# Shaping a minibinder against UPF0301 protein VV02_11145

The starting design is a 63-residue minibinder with four helices. Its first helix rests on strands of the target, UPF0301 protein VV02_11145, and the following loop forms backbone hydrogen bonds with it.

Target, possibly a single domain: MEELTGRLLVAAPRASEEQPVDDVEDDVFDRSVVLVLHHDDEGAHGLVLNRPLSAEVDAVLPGWQQHVATPQCLFQGGPVSLDSALGLVSVPGDDTSLGIKRLFGAVGLVDLDAPPVVVMPEVAALRIFAGYTGWSGGQLEGEIRRGSWFVVDAEARDAFTDDPRDLWGDVLRRQAGTLRLVASFPVDPSLN

Starting binder: SIEEFFERLFGEPGFVKRLSPREALIAQLSDPDGSEELIKALSDEETEELYKRYRERRGLENQ

This is the structural model for those sequences.
Amino acid sequence: MEELTGRLLVAAPRASEEQPVDDVEDDVFDRSVVLVLHHDDEGAHGLVLNRPLSAEVDAVLPGWQQHVATPQCLFQGGPVSLDSALGLVSVPGDDTSLGIKRLFGAVGLVDLDAPPVVVMPEVAALRIFAGYTGWSGGQLEGEIRRGSWFVVDAEARDAFTDDPRDLWGDVLRRQAGTLRLVASFPVDPSLN
Amino acid sequence: SIEEFFERLFGEPGFVKRLSPREALIAQLSDPDGSEELIKALSDEETEELYKRYRERRGLENQ
Repeated sequence: MEELTGRLLVAAPRASEEQPVDDVEDDVFDRSVVLVLHHDDEGAHGLVLNRPLSAEVDAVLPGWQQHVATPQCLFQGGPVSLDSALGLVSVPGDDTSLGIKRLFGAVGLVDLDAPPVVVMPEVAALRIFAGYTGWSGGQLEGEIRRGSWFVVDAEARDAFTDDPRDLWGDVLRRQAGTLRLVASFPVDPSLN
Repeated sequence: SIEEFFERLFGEPGFVKRLSPREALIAQLSDPDGSEELIKALSDEETEELYKRYRERRGLENQ
């Protein structure tokens, strides 16, 4: 079983003919890039990296707006537990930091209940997500087998992109082979 | 849940901040036309009802 923790799931383009008309979940994941936070036999959890929200960060989490990476907004991490906020951080050092818990590599979580002045000195980047996505045991593997997701390596900057609208294409363009061609799979109806 | 995952990883639930229903609505439903102020003006009862309806519409599972 392939270890998916810390990798990206890149949504495969969908054929429009067979898609449900009013499926809100399909809209959330269309051309999405998901960072897998954990994956095991019991399931997986992830954050959608490229869905900025319109709300000001300070309207929801006073004091945090100035610390988030550009664009300085909240991101929708997925449709599960919309009342959950997670602060994803880049922490390049090796030290254990107060109010920081490492997930993998230089990526960790910050205590959003702590004052920013306490936690931010050790942080190179911050992005705050409302909600997350989850899969039950075996579900993600099945979706990958059906071709719903491409699995690629993450780069540290991906979770903190300053251009979320282009993240899907950017990730695909840095791949080799046919995945790079998928990045050019635009909606261009003139070519039939 | 993601808290159960963090508990297995860290020995505790991790850093998941709980938003109030009003905070969650502001985060998810604000748009360029200024709906944030409308959400802030709702009574607690109106907020709970709108939040319930919003969760029901979003109750479809991931993938």

All structures and binding changes here come from a computational model, not from measurement. Each variant is built on the best design so far and compared with it. Mutations are always in the binder, and residues belong to the binder unless marked as the target's.

## E to L at position 3, F to L at 10, R to K at 18, E to T at 23

How does this first variant fare? Computed binding goes down, so the start stays. L10 trades the aromatic ring's packing on target K101 and R102 for target L109, and R8 loses its salt bridge to target D40. K18 preserves the bridge to target D83, making it a less likely culprit.

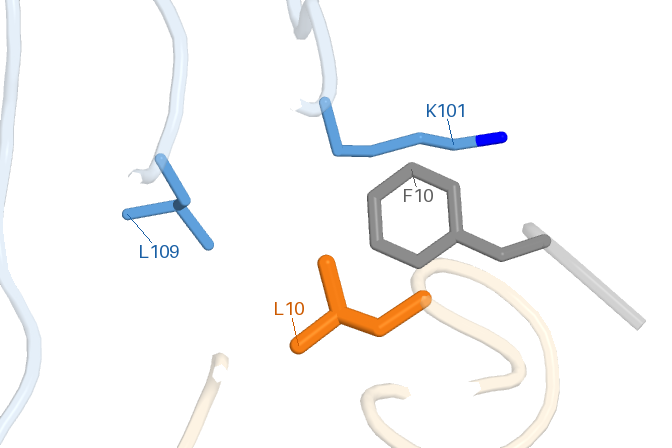
F to L at position 10 near target K101 and L109, with the old side chain overlaid in gray, the new in orange and target residues in blue. Throughout, dashed lines are the polar contacts of just the one model drawn; the description keeps to bonds found in a majority of the models.

## F to N at position 5, E to F at 12

What does relocating a phenylalanine do? Computed binding hardly moves, and neither mutation is kept. Position 5 gives up packing on target H38, and loop position 12 loses its salt bridge to target K101. Those contacts may be dispensable, or offset as I2 settles against target G134 and W135.

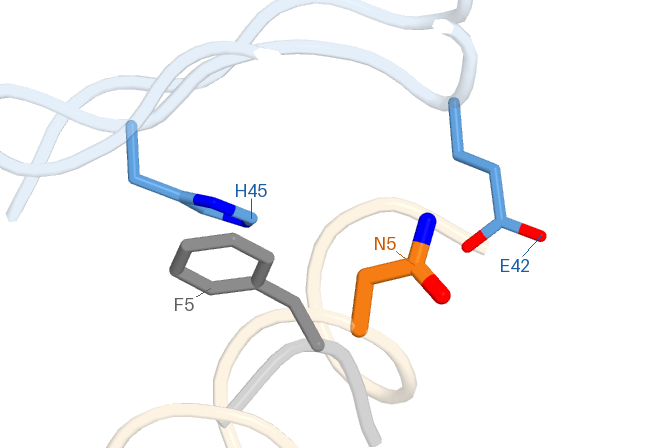
F to N at position 5, overlaid near target E42 and H45.

## F to Q at position 15, K to A at 17, S to D at 30, Q to W at 63

How do these loop mutations play out? The variant is less likely to bind, by the model. F15 covers target G99 to K101 and L109 to D111, a patch that glutamine only partly reaches. A17 cannot bridge to target D113. New packing by W63 apparently fails to compensate.

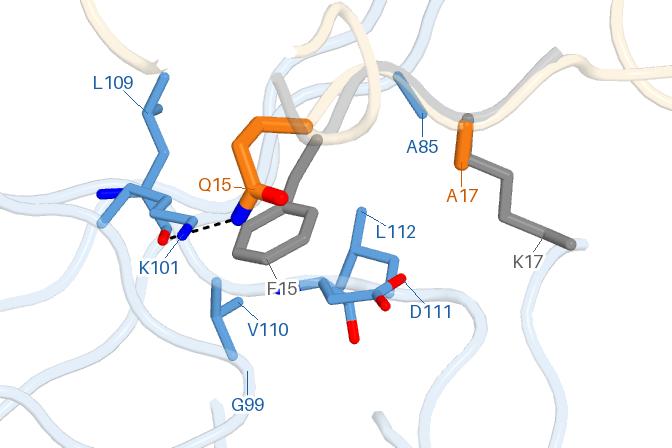
F to Q at position 15 and K to A at 17, near target K101, L109 and L112.

## F to L at position 6, L to F at 19, A to G at 24, A to V at 27

What follows from resizing nonpolar residues? It is predicted to diminish binding. F19 reaches further, to target L61 and S84, but L6 leaves target L86 and G24 leaves target D83. The binder also shifts, obscuring each mutation's share.

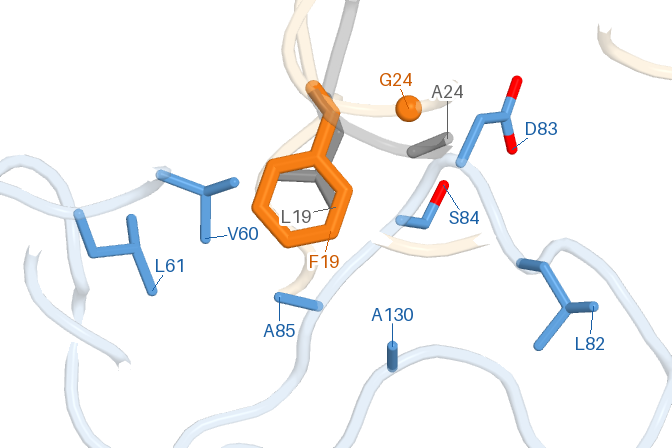
L to F at position 19 and A to G at 24, near target V60, L61 and D83.

## F to R at position 5, F to Y at 10, Q to F at 28, P to D at 32

How does the target receive this set? Computed binding goes up, and all four mutations carry forward. In the first helix, R5 replaces simple packing with a hydrogen bond to target H38 and salt bridges to target D40 and E42. In the second, F28 trades a hydrogen bond for wider packing on target L53, Q76, L82 and A130. Charge pairing and nonpolar burial are both plausible contributors.

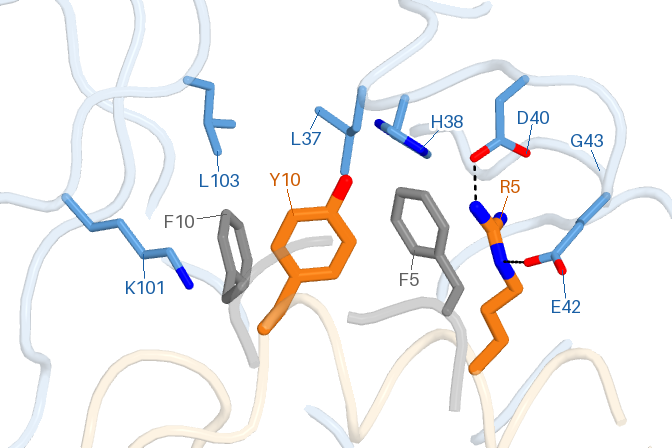
F to R at position 5 and F to Y at 10, overlaid near target H38, D40, E42 and L103.

## I to L at position 2, F to G at 6, G to L at 14, L to I at 19

Where do these mutations lead? The binder is less likely to bind, by the model. L2 loses steady contact, and glycine, which tends to loosen helices, removes the ring lying on target H45, L86 and Y132. The binder shifts and R5 loses its bridge to target D40, suggesting an unseated first helix.

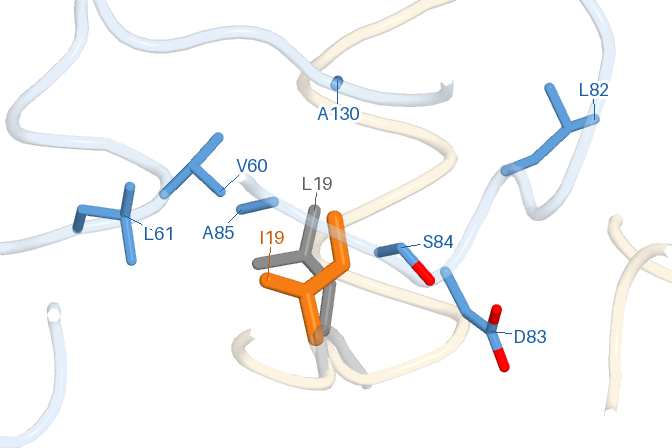
L to I at position 19, near target V60, D83 and A85.

## I to V at position 2, K to Y at 17

What does this pair do? It is predicted to boost binding, and both mutations are kept. V2 retains isoleucine's contacts. Y17 exchanges the salt bridge to target D113 for packing on that residue and target A85, while the backbone hydrogen bond survives. Neither mutation can be credited alone.

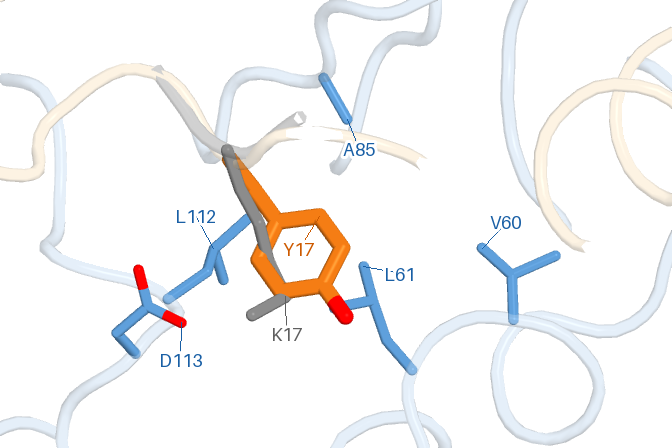
K to Y at position 17, near target A85, L112 and D113.

## G to I at position 11, Y to K at 17, Y to F at 51, R to V at 58

What happens when lysine returns in new company? Computed binding goes up, giving a new best design so far. K17 restores the bridge to target D113. In the fourth helix, F51 now packs on target L82 and D83, and V58 replaces a hydrogen bond to target P79 with packing. This nonpolar fit may explain the gain, although I11, without steady contact, could stabilize its helix.

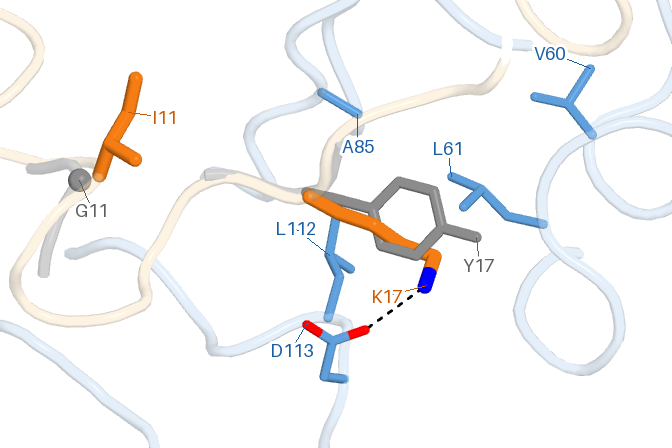
Y to K at position 17 and G to I at 11, with target L61, L112 and D113.

## V to P at position 2, R to F at 5, Y to F at 10, F to Q at 28

How do three reversions and a proline fare? Computed binding goes down sharply. F5 cannot pair with the target's acids, Q28 leaves target L53 and A130, and F10 only grazes target K101. Proline, lacking an amide hydrogen, also loses the backbone hydrogen bond to target H45.

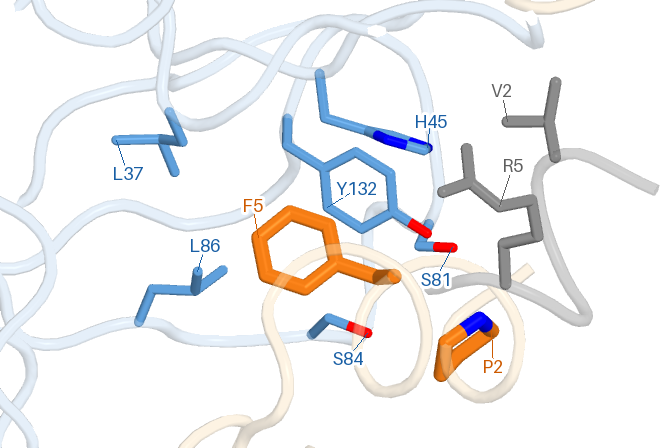
R to F at position 5 and V to P at 2, overlaid near target H45, L86 and Y132.

## R to E at position 5, P to N at 13, F to Y at 51, E to R at 61

What comes of a set with two charge reversals? The variant is far less likely to bind, by the model. E5 puts negative charge beside target D40 and E42, probably turning attraction into repulsion. Y51 also swaps packing for a hydrogen bond to the backbone of target D83.

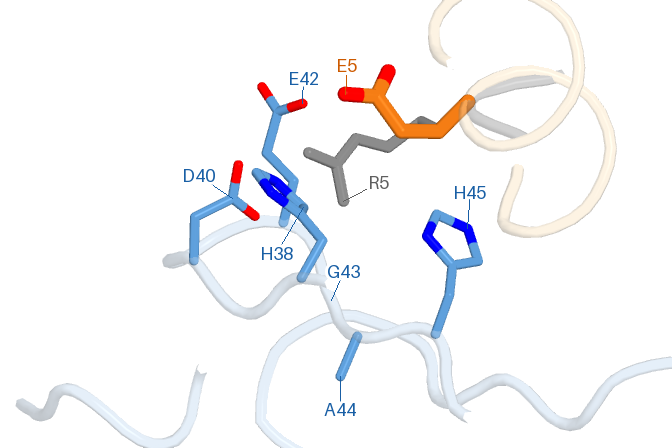
R to E at position 5, near target D40, E42 and H45.

## R to Y at position 5, F to L at 28, S to V at 30, F to M at 51

How do these uncharged replacements perform? They are predicted to diminish binding greatly. Y5 hydrogen-bonds to target D40 but cannot form salt bridges. L28 no longer reaches target L53 or A130, and M51 only brushes target L82, suggesting that both sites suit rings.

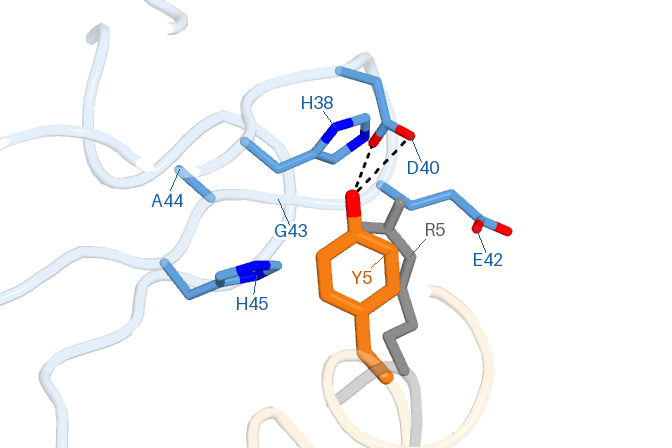
R to Y at position 5, near target D40, E42 and G43.

## V to A at position 16, E to Q at 23, D to E at 33

What do these modest mutations change? Computed binding stays about level, and none is kept. A16 loses packing on target S84, while Q23 gains a hydrogen bond to the backbone of target V60, so the effects may cancel. Position 33 remains without steady contact.

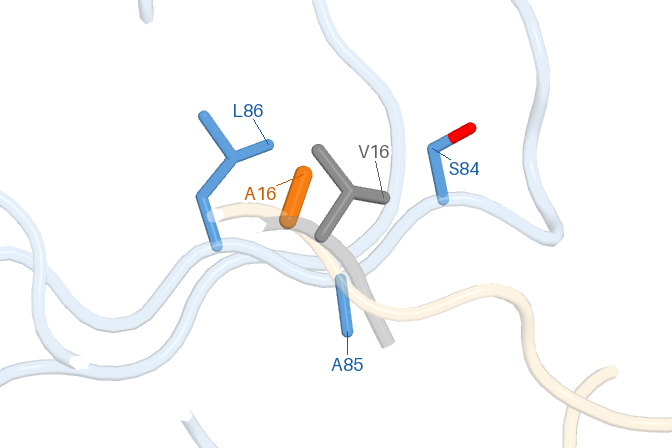
V to A at position 16, near target S84, A85 and L86.

## V to W at position 2, R to T at 5, F to A at 6, V to F at 16

What does reworking the first helix and loop bring? Computed binding goes down steeply. Bulky W2 leaves target G134 to S136, T5 loses the salt bridges, and A6 loses steady contact. The binder shifts, and F16's packing on target L86 and Y132 seems a poor substitute.

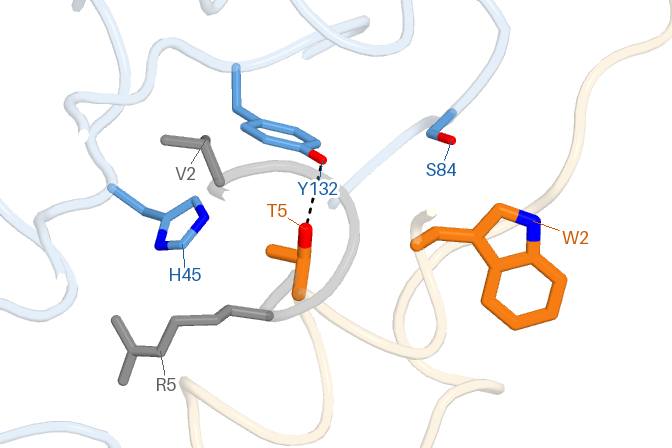
V to W at position 2 and R to T at 5, overlaid near target H45, S84 and Y132.

## E to K at position 23, R to Q at 55, E to A at 61

How does altering these charged residues turn out? The design is more likely to bind, by the model, and all three mutations stay. Each position previously only grazed the target. Now K23 hydrogen-bonds to the backbone of target A59, and Q55 to the backbone of target P79, S81 and L82. A61 packs on target D26, possibly relieving repulsion between acids.

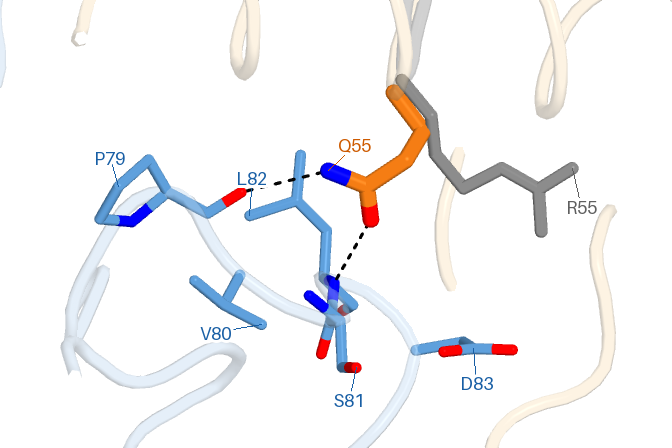
R to Q at position 55, near target P79, S81 and L82.

## R to E at position 5, P to N at 13, E to A at 36, F to Y at 51

What do three familiar mutations do alongside a new one? Computed binding goes down heavily. E5 again faces target D40 and E42, while position 36 gives up only a marginal contact. Repulsion fits both results, but the mutations at 13 and 51 accompany E5 each time.

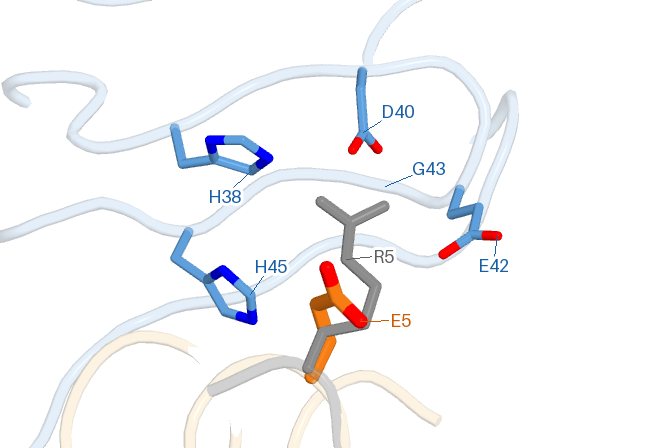
R to E at position 5, near target H38, D40 and E42.

## V to Q at position 2, D to Q at 31, R to Y at 57, V to Y at 58

What effect do these glutamines and tyrosines have? They are predicted to diminish binding. Q2 keeps most of valine's contacts, so the fourth helix is the likelier cause. Y57 loses arginine's salt bridges to target D23 and D26, and Y58 leaves target P79 and L82.

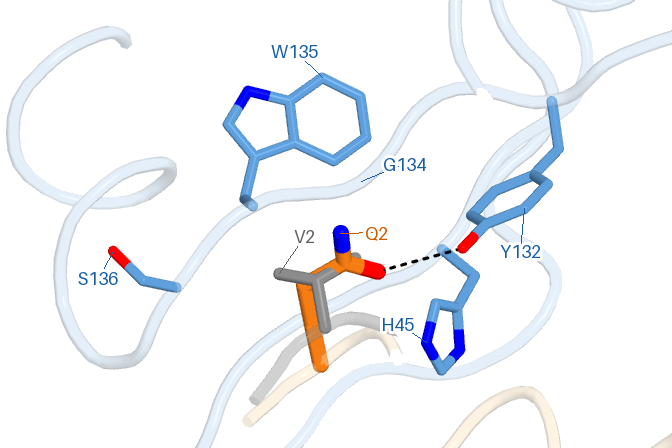
V to Q at position 2, near target H45, Y132 and W135.

## F to L at position 6, F to Y at 15, R to Q at 18, K to E at 23

How does this combination compare? It is less likely to bind, by the model. Y15 preserves phenylalanine's contacts, but L6 leaves target H45, L86 and Y132, and V2 loses its hold. Q18 reduces the salt bridge with target D83 to a hydrogen bond, and E23 loses lysine's bond to target A59.

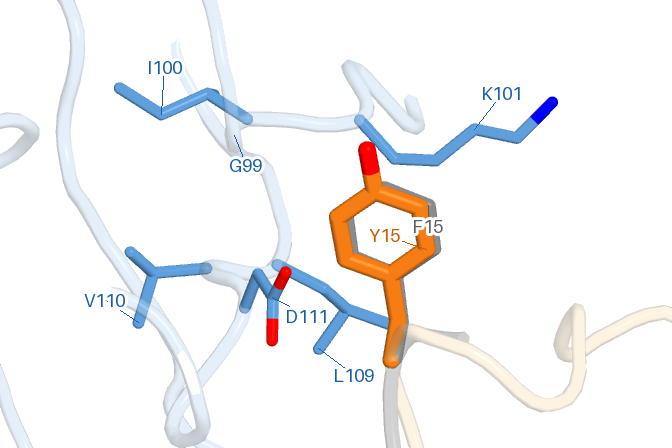
F to Y at position 15, near target I100, K101 and L109.

## R to P at position 5, R to N at 18, K to V at 23, N to Y at 62

What results from this mix? Computed binding goes down by a wide margin. P5 removes the salt bridges to target D40 and E42 and probably distorts the helix. N18 loses its bridge to target D83, while V23 and Y62 pack against the target but forfeit hydrogen bonds to its backbone.

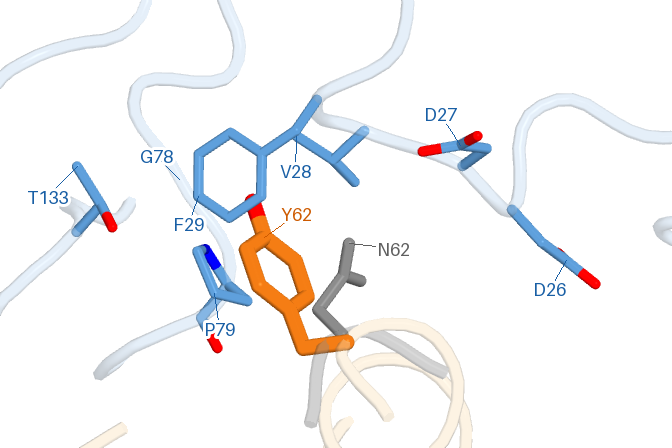
N to Y at position 62, near target V28, F29 and P79.

## What this target wants from a binder

The best design overall is the variant that introduces K23, Q55 and A61. It is far more likely to bind than the start, by the model, and its predicted interface is confident.

Final binder: SVEERFERLYIEPGFVKRLSPRKALIAFLSDDDGSEELIKALSDEETEELFKRYQERVGLANQ

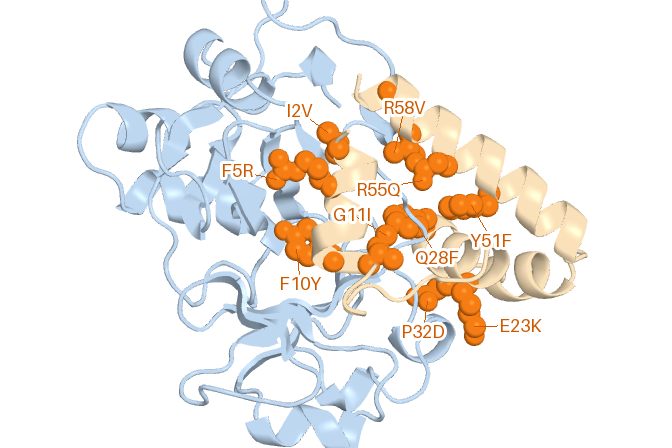
The final complex, with the target pale blue, the binder pale orange and side chains that differ from the start as orange spheres.

Because mutations come in groups, individual preferences are inferences. The predictions favor arginine at position 5, facing target D40 and E42: every variant that removes it suffers a large computed loss. They also favor R18 against target D83 and R57 against target D23 and D26.

Aromatic rings suit positions 6, 10 and 15 along the target's strands, and positions 28 and 51 around target L82. Compact valines fit at 2 and 58. K23, Q55 and N62 supply hydrogen bonds to the target's backbone. Position 17 accepts lysine or tyrosine, while its backbone and that of L19 secure the loop.

The predictions argue against an acid at position 5, proline in the first helix, a smaller residue at 6, and trading away the rings at 15, 28 and 51.